The target is a DUF4376 domain-containing protein from Paracoccaceae.

Target sequence: MSKTGRPGRRDEVDEERDRRITAGFTFQGHVFDCDAASRQNISGAATLAIGAMASGALAGDLRWHGAADDFAWLSQNNAAVPMDSQTVFAFGAAAAEHVRLHVFAARVVKDMALIPNDYQDDSYWPS

Starting nanobody, numbered sequentially along the chain: EVQLVESGGGLVQAGGSLRLSCVASGINIRGRILAWYRQPPGNERDWVATIYEGATVYADSVKGRFTVSRDNAKNTLYLQMNSLEPEDTATYYCWDSDDEIWGQGTLVTVSS

Predicted starting complex, target first:
């Protein structure tokens, strides 16, 4: 297959970026959803976790959110992964980094003189 | 055996600076969630700062004055404390997420 690119493929690179983002991200050995709704929920949880830490939640406290049950997040394989407030902050950071790395990888590809026909090859994208 | 050992505490005048270190052994700090807490005399432990990968977050009371960082090659977490105030007087502890362990602490006393 030719590696020569063609003009006008920027939308296709953006679609590949979004496909990879929404495929999910690995955090602490589990894969989590990273669709738009998940990103909003993760960001909200991270904000609340920082507030909980500032209000006296200690590391290791799984009830930092103030409910009767341990706080947990469902992985793509439906494992309930317990997370204290420190872990939820790190989880939000991991989600944001996953998006950031893909956005910049897509930018590199789109800024090539001709976008390569093999732009979907894993070598252009974060692992 | 996993250990976290804090050092660098001492007596300093208000407005001064100190740099705390937390040396880890028995674990590799790369990829870990690391935090600083402090316990003022007669009070409960308060969160100070957290670092995960390149991300940092600080308690409002220390923002702009304290900087958390790490050196993975030395397996060490740092806390640079500038513009110290008497209310920063506390025993400072480092914490690691995976082993849920605390160091023994290092005392910082800020005099007026």
């Amino acid at each position: 297959m030719s590696k020569t690119g063609r003009p006008g493929r920027r939308d296709e690179v953006d679609e590949e970026r979004d496909r990879r983002i929404t495929a999910g991200f690995t955090f602490q050995g589990h894969v989590f959803d990273c669709d738009a709704a998940s990103r909003q929920n993760i960001s909200g949880a991270a904000t609340l976790a920082i507030g909980a830490m500032a209000s006296g939640a200690l590391a290791g406290d799984l009830r930092w959110h103030g409910a009767a049950d341990d706080f947990a997040w469902l992985s793509q394989n439906n494992a309930a992964v317990p997370m204290d407030s420190q872990t939820v902050f790190a989880f939000g950071a991991a989600a944001a980094e996953h998006v950031r790395l893909h956005v910049f990888a897509a930018r590199v590809v789109k800024d090539m003189a001709l976008i390569p026909n093999d732009y979907q090859d894993d070598s252009y994208w974060p692992s | 055996e996993v250990q976290l050992v804090e050092s660098g505490g001492g007596l300093v005048q208000a407005g001064g600076s100190l740099r705390l270190s937390c040396v880890a052994s028995g674990i590799n700090i790369r990829g870990r969630i690391l935090a600083w807490y402090r316990q003022p005399p007669g009070n409960e432990r308060d969160w100070v700062a957290t670092i995960y990968e390149g991300a940092t977050v600080y308690a409002d009371s220390v923002k702009g004055r304290f900087t958390v960082s790490r050196d993975n090659a030395k397996n060490t977490l740092y806390l640079q404390m500038n513009s110290l105030e008497p209310e920063d007087t506390a025993t400072y502890y480092c914490w690691d997420s995976d082993d849920e362990i605390w160091g023994q602490g290092t005392l910082v006393t800020v005099s007026s």

Every gain, loss or lack of change described here is a computed estimate, as is every structure, and none has been measured.

The first step is I33L+Y52F+V57L. In the starting nanobody, I33 in CDR1 rests against target Q86, T87 and A90, while in CDR2, Y52 meets target F27 and A90, and V57 meets target I50 and F89. The calculation strongly disfavors the variant and finds no reliable placement for it. All three mutations are conservative, which suggests that shape matters here as well as hydrophobicity.

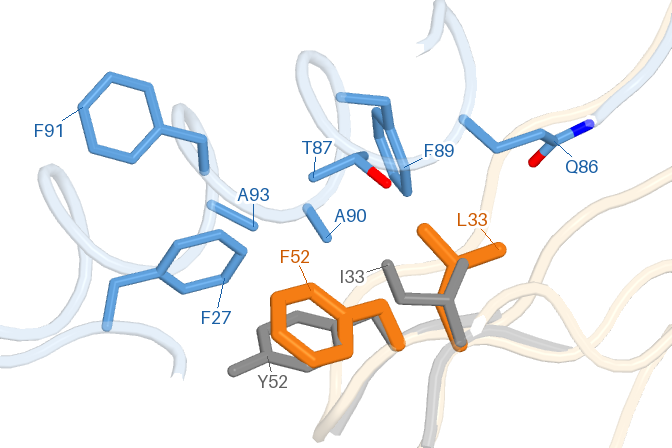
I33L and Y52F overlaid on the earlier pose near target F27, Q86 and A90, with old side chains gray, new ones orange and target residues blue. Here and below, any dashes link polar atoms that lie close in one sampled model; a bond that most other predictions lack is treated as absent in the text.

Y52F+A55F+T56Y, again made from the starting design, alters Y52 and two CDR2 neighbors that only graze the target, A55 at F89 and A93, and T56 at F89. Predicted binding is greatly reduced. The nanobody docks differently, with both new phenylalanines against target F104 and V108 and with Y56 making no lasting contact. The added rings may fit poorly at the original site.

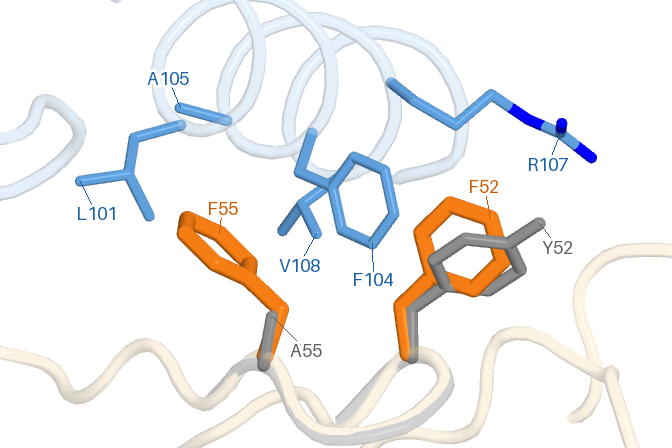
Y52F and A55F near target L101, F104 and V108, with the old binder overlaid on the new pose.

I33F+W95I changes I33 together with W95, a CDR3 residue lying against target A59 and Q86. This variant is expected to be a far weaker binder, and its position on the target is uncertain. Moving the aromatic bulk from one loop to the other could crowd one spot and leave a gap at the other.

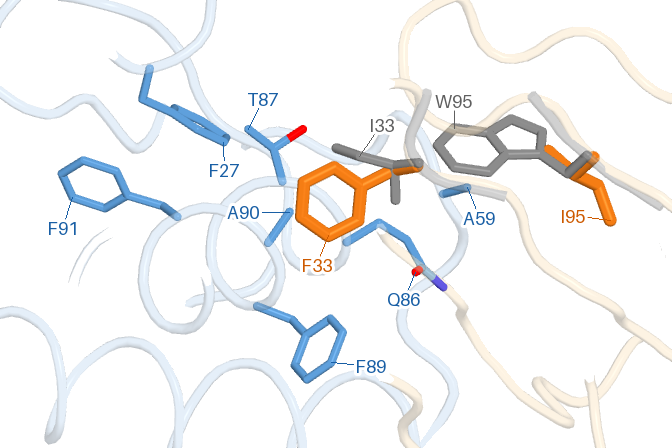
I33F and W95I overlaid on the earlier pose near target A59, Q86 and A90.

I33E+W95A replaces the same pair, which share target Q86 as a partner. It is predicted to impair binding severely, and no dependable complex emerges. Partly burying a carboxylate and removing an indole ring could each be costly.

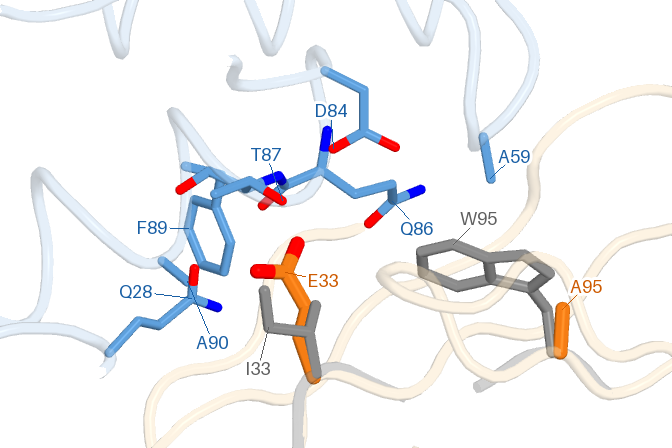
I33E and W95A overlaid on the earlier pose near target A59, Q86 and T87.

Y52V alone shortens the side chain that touches target F27 and A90. The nanobody is predicted to bind much more weakly, with no well-defined pose. This time the loss belongs to one position, and valine probably cannot cover the nonpolar surface that tyrosine does.

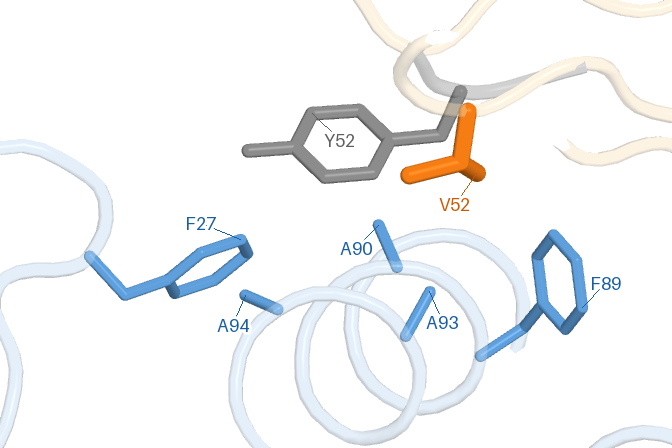
Y52V overlaid on the earlier pose near target F27 and A90.

T50H+Y52S+V57D changes Y52, V57 and a third CDR2 residue, T50, which hydrogen-bonds to target Q86 and sits against Q86 and F89. The calculation heavily disfavors the combination and cannot place it with confidence. Polar groups probably suit the surface around target F27, I50 and F89 poorly, and histidine may be too large.

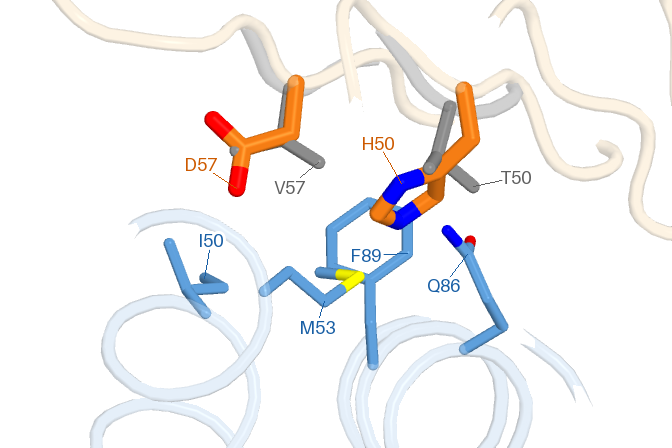
T50H and V57D overlaid on the earlier pose near target I50, Q86 and F89.

R32D reverses the charge of a CDR1 residue that has no persistent contact with the target. Predicted binding is improved, and the variant becomes the current lead. D32 also stays clear of the target, but framework R45 now meets target L58, and framework W102 meets target A59. The effect seems indirect, perhaps through electrostatics or loop shape.

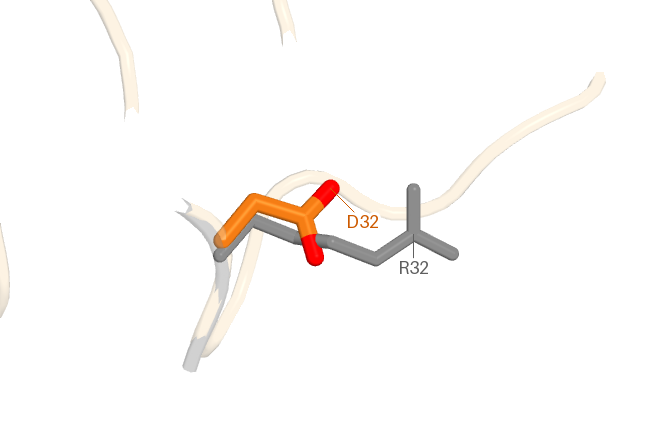
R32D, with no target residue close enough to draw.

R30E+G54S+E100K is added to that lead. R30 in CDR1 and G54 in CDR2 lack stable target contacts, and E100 in CDR3 only brushes target G60. The calculation favors this step, so all three mutations are carried forward. None of the new side chains holds a contact, although Y52 gains target A94 and W95 trades target Q86 for G60. These shifts do not reveal which mutation helps.

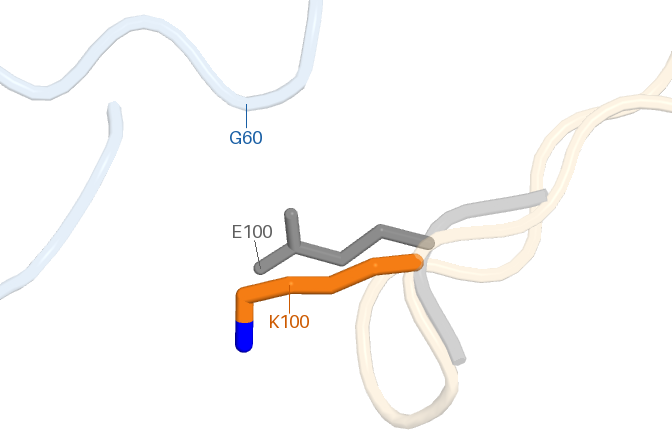
E100K beside target G60.

In N28T+S97N+D98F, the original N28 in CDR1 is out of regular contact. In CDR3, S97 skims target D84, Q86 and T87, and D98 skims target Q28. Predicted binding is essentially unchanged, and the current lead stays. N97 forms a hydrogen bond to target T87, T28 and F98 find no lasting partner, and Y52 loses target A94. Small gains and losses may cancel.

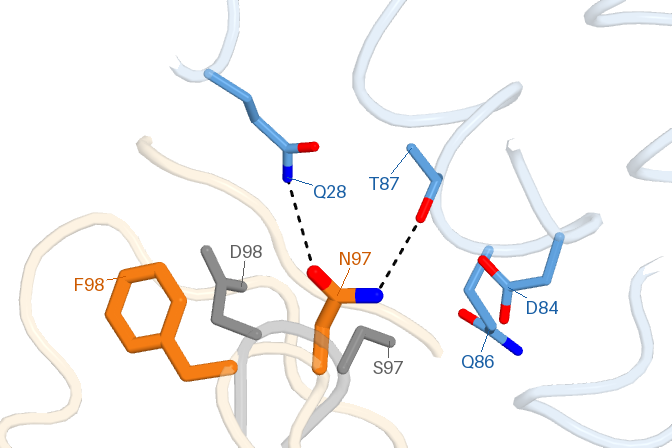
S97N and D98F near target Q28, D84 and T87.

A55P+S97A+D98E changes peripheral residues: A55 near target F89 and A93, S97 near target D84, Q86 and T87, and D98 near target Q28. The result is expected to be a much weaker binder. The replacements still graze target F89, T87 and Q28 respectively, so the contacts hardly explain the drop. Proline might distort CDR2.

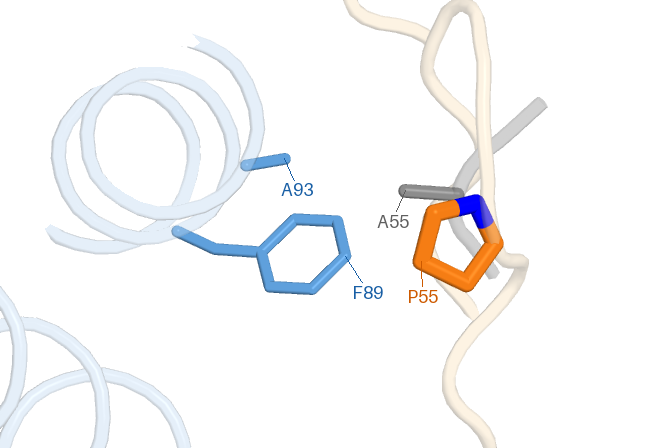
A55P near target F89 and A93.

I33A+Y52R alters the residues that meet at target A90, with Y52 also touching target F27 and A94 in the current lead. Predicted binding is sharply reduced, and no trustworthy pose is found. Alanine likely leaves a gap, while arginine brings a charge to a nonpolar patch.

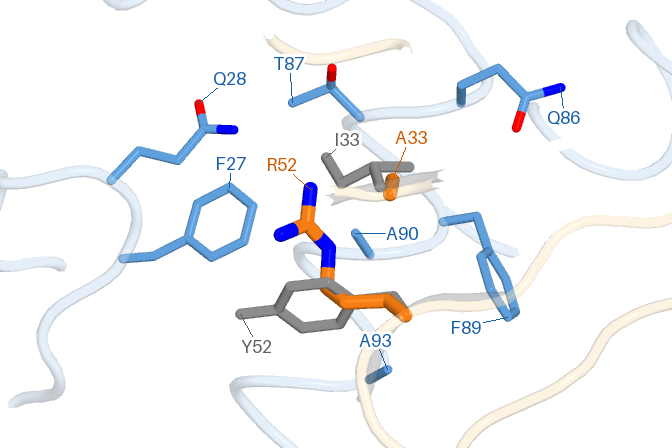
I33A and Y52R overlaid on the earlier pose near target F27, T87 and A90.

T50N replaces only the threonine that hydrogen-bonds to target Q86 and leans on Q86 and F89. It is predicted to impair binding. N50 keeps the hydrogen bond and the F89 contact, and reaches target M53 instead of nestling against Q86. The bond alone is evidently not enough, and the larger amide may be awkward between these nonpolar neighbors.

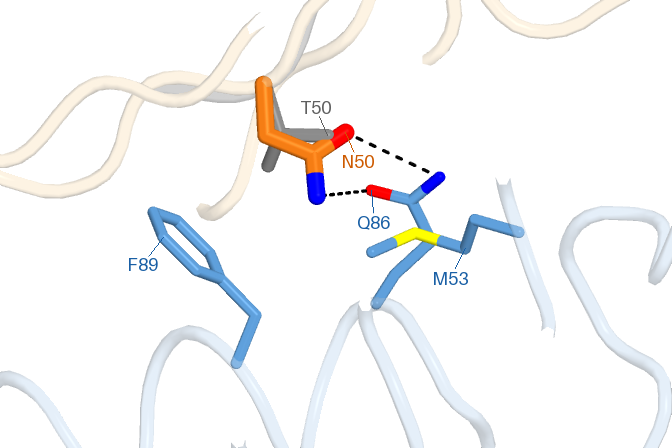
T50N among target M53, Q86 and F89.

T50S+S97D pairs a change to that threonine with one to the serine lying loosely by target D84, Q86 and T87. The variant is predicted to bind more tightly and becomes the current lead. S50 retains the hydrogen bond to target Q86 and the contact with F89. D97 settles against target Q86 and hydrogen-bonds to T87.

D97 also lies near the like charge of target D84, but binder K100 now forms a salt bridge with D84, which may offset the repulsion. Meanwhile, framework Y37 and R45 lose target L58, and Y37 loses its hydrogen bond to the backbone of target A59. The new CDR3 contacts plausibly outweigh these losses, though neither mutation is tested alone.

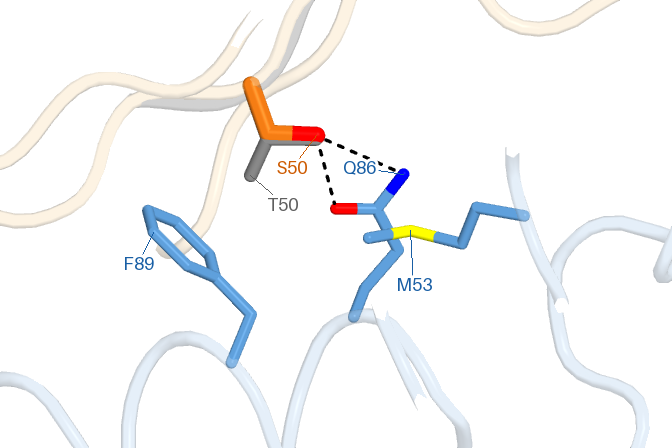
T50S among target M53, Q86 and F89.

I33A+I51F trims the isoleucine on target Q86, T87 and A90 and enlarges a CDR2 residue that scarcely reaches target F89. The calculation strongly disfavors it, leaving the pose unresolved. Lost packing at position 33 is a plausible cause, but F51 could also disturb its own loop.

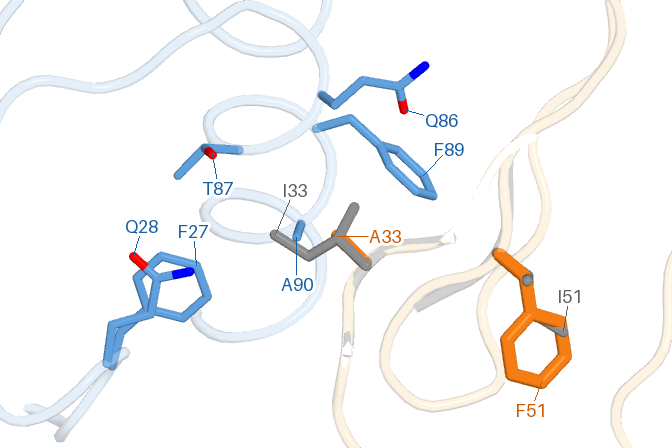
I33A and I51F overlaid on the earlier pose near target Q86, F89 and A90.

I33R+W95L+K100D changes I33 again, along with W95 on target A59 and K100, the salt-bridge partner of target D84. The nanobody is predicted to bind far more weakly and has no convincing placement. D100 would turn attraction into repulsion, and the other two mutations probably spoil nonpolar packing.

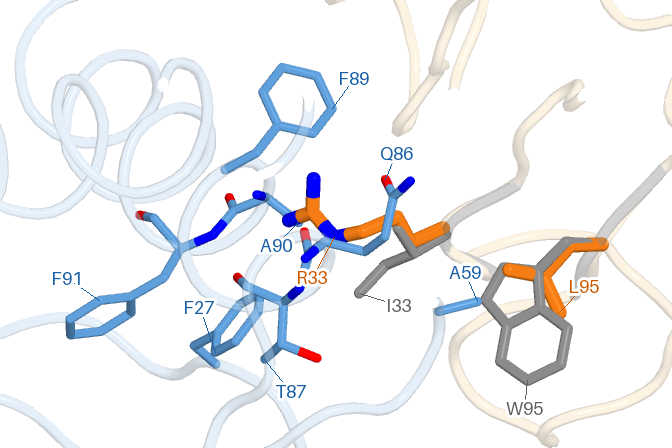
I33R and W95L overlaid on the earlier pose near target A59, Q86 and A90.

Y52L+D97L replaces the tyrosine against target F27 and A90 and the aspartate against target Q86 and T87. Predicted binding is much reduced, without a credible pose. Leucine offers neither a flat ring at position 52 nor a hydrogen-bonding side chain at 97, and either loss could matter.

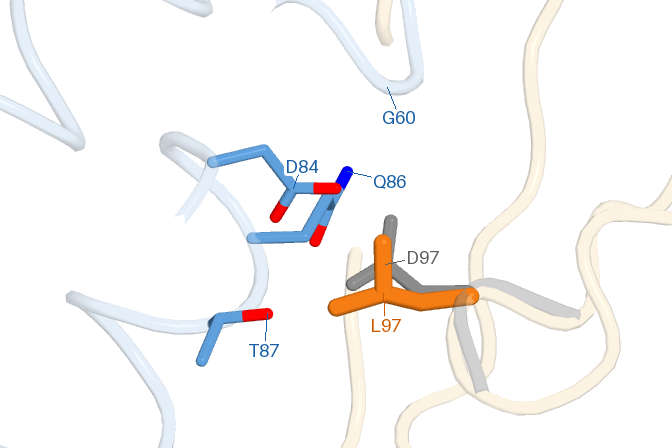
D97L overlaid on the earlier pose near target D84, Q86 and T87.

D97W changes only the aspartate that bonds to target T87 and sits close to target D84. The calculation disfavors it by a wide margin. W97 lies against target Q28 and D84 and hydrogen-bonds to D84, but the T87 bond and the K100 salt bridge disappear, and binder Y37 and W102 lose their packing on target A59. The large ring appears to make its contacts at the expense of more useful ones.

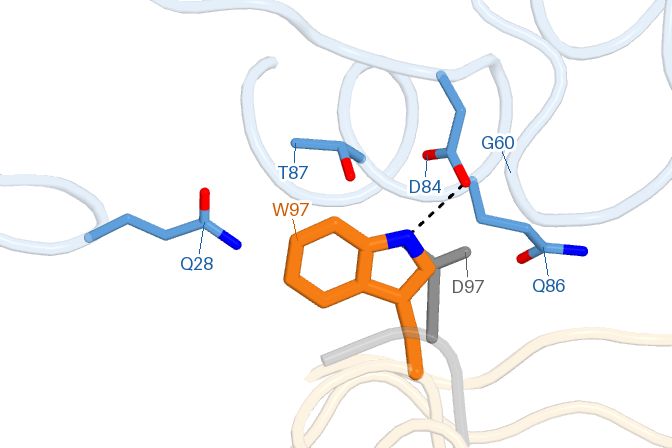
D97W near target Q28, D84 and T87.

The best design overall carries R30E+R32D+T50S+G54S+S97D+E100K. It has a confidently modelled interface and is predicted to bind much more tightly than the starting nanobody.

Final sequence: EVQLVESGGGLVQAGGSLRLSCVASGINIEGDILAWYRQPPGNERDWVASIYESATVYADSVKGRFTVSRDNAKNTLYLQMNSLEPEDTATYYCWDDDDKIWGQGTLVTVSS

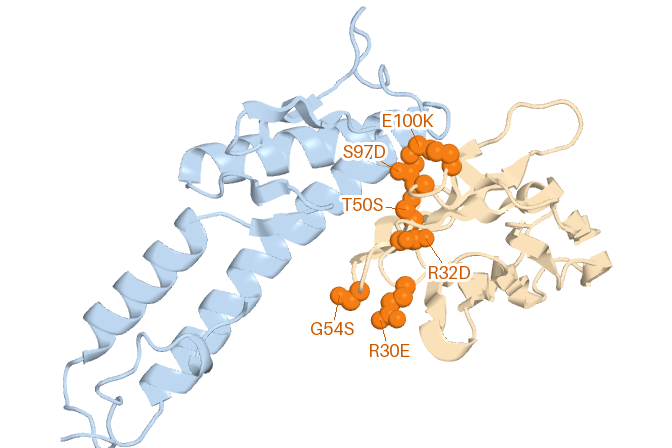
The final complex, with the target pale blue, the binder pale orange and side chains that differ from the start shown as orange spheres.

Against this target, the predictions favor keeping the original hydrophobic core: binder I33 on target Q86, T87 and A90, Y52 on F27 and A90, V57 on I50 and F89, and W95 on A59. Every variant that alters one of these is strongly disfavored, although only Y52 is changed in isolation. The framework contributes too, with Y37 and W102 on target A59, W47 on target M53 and A54, and a hydrogen bond from Y37 to target Q86.

Around that core, they favor a small hydroxyl side chain at binder position 50 for target Q86, a compact hydrogen-bonding residue at 97 for target T87, and lysine at 100 for target D84. Aspartate at 32 is favored despite making no direct contact. The changes to avoid are a shortened side chain at 52, a larger one at 50 and a bulky ring at 97. Less certainly, since they appear only in combinations, the predictions also argue against charges in the core and against replacing A55, which rests on target F89 in the final complex.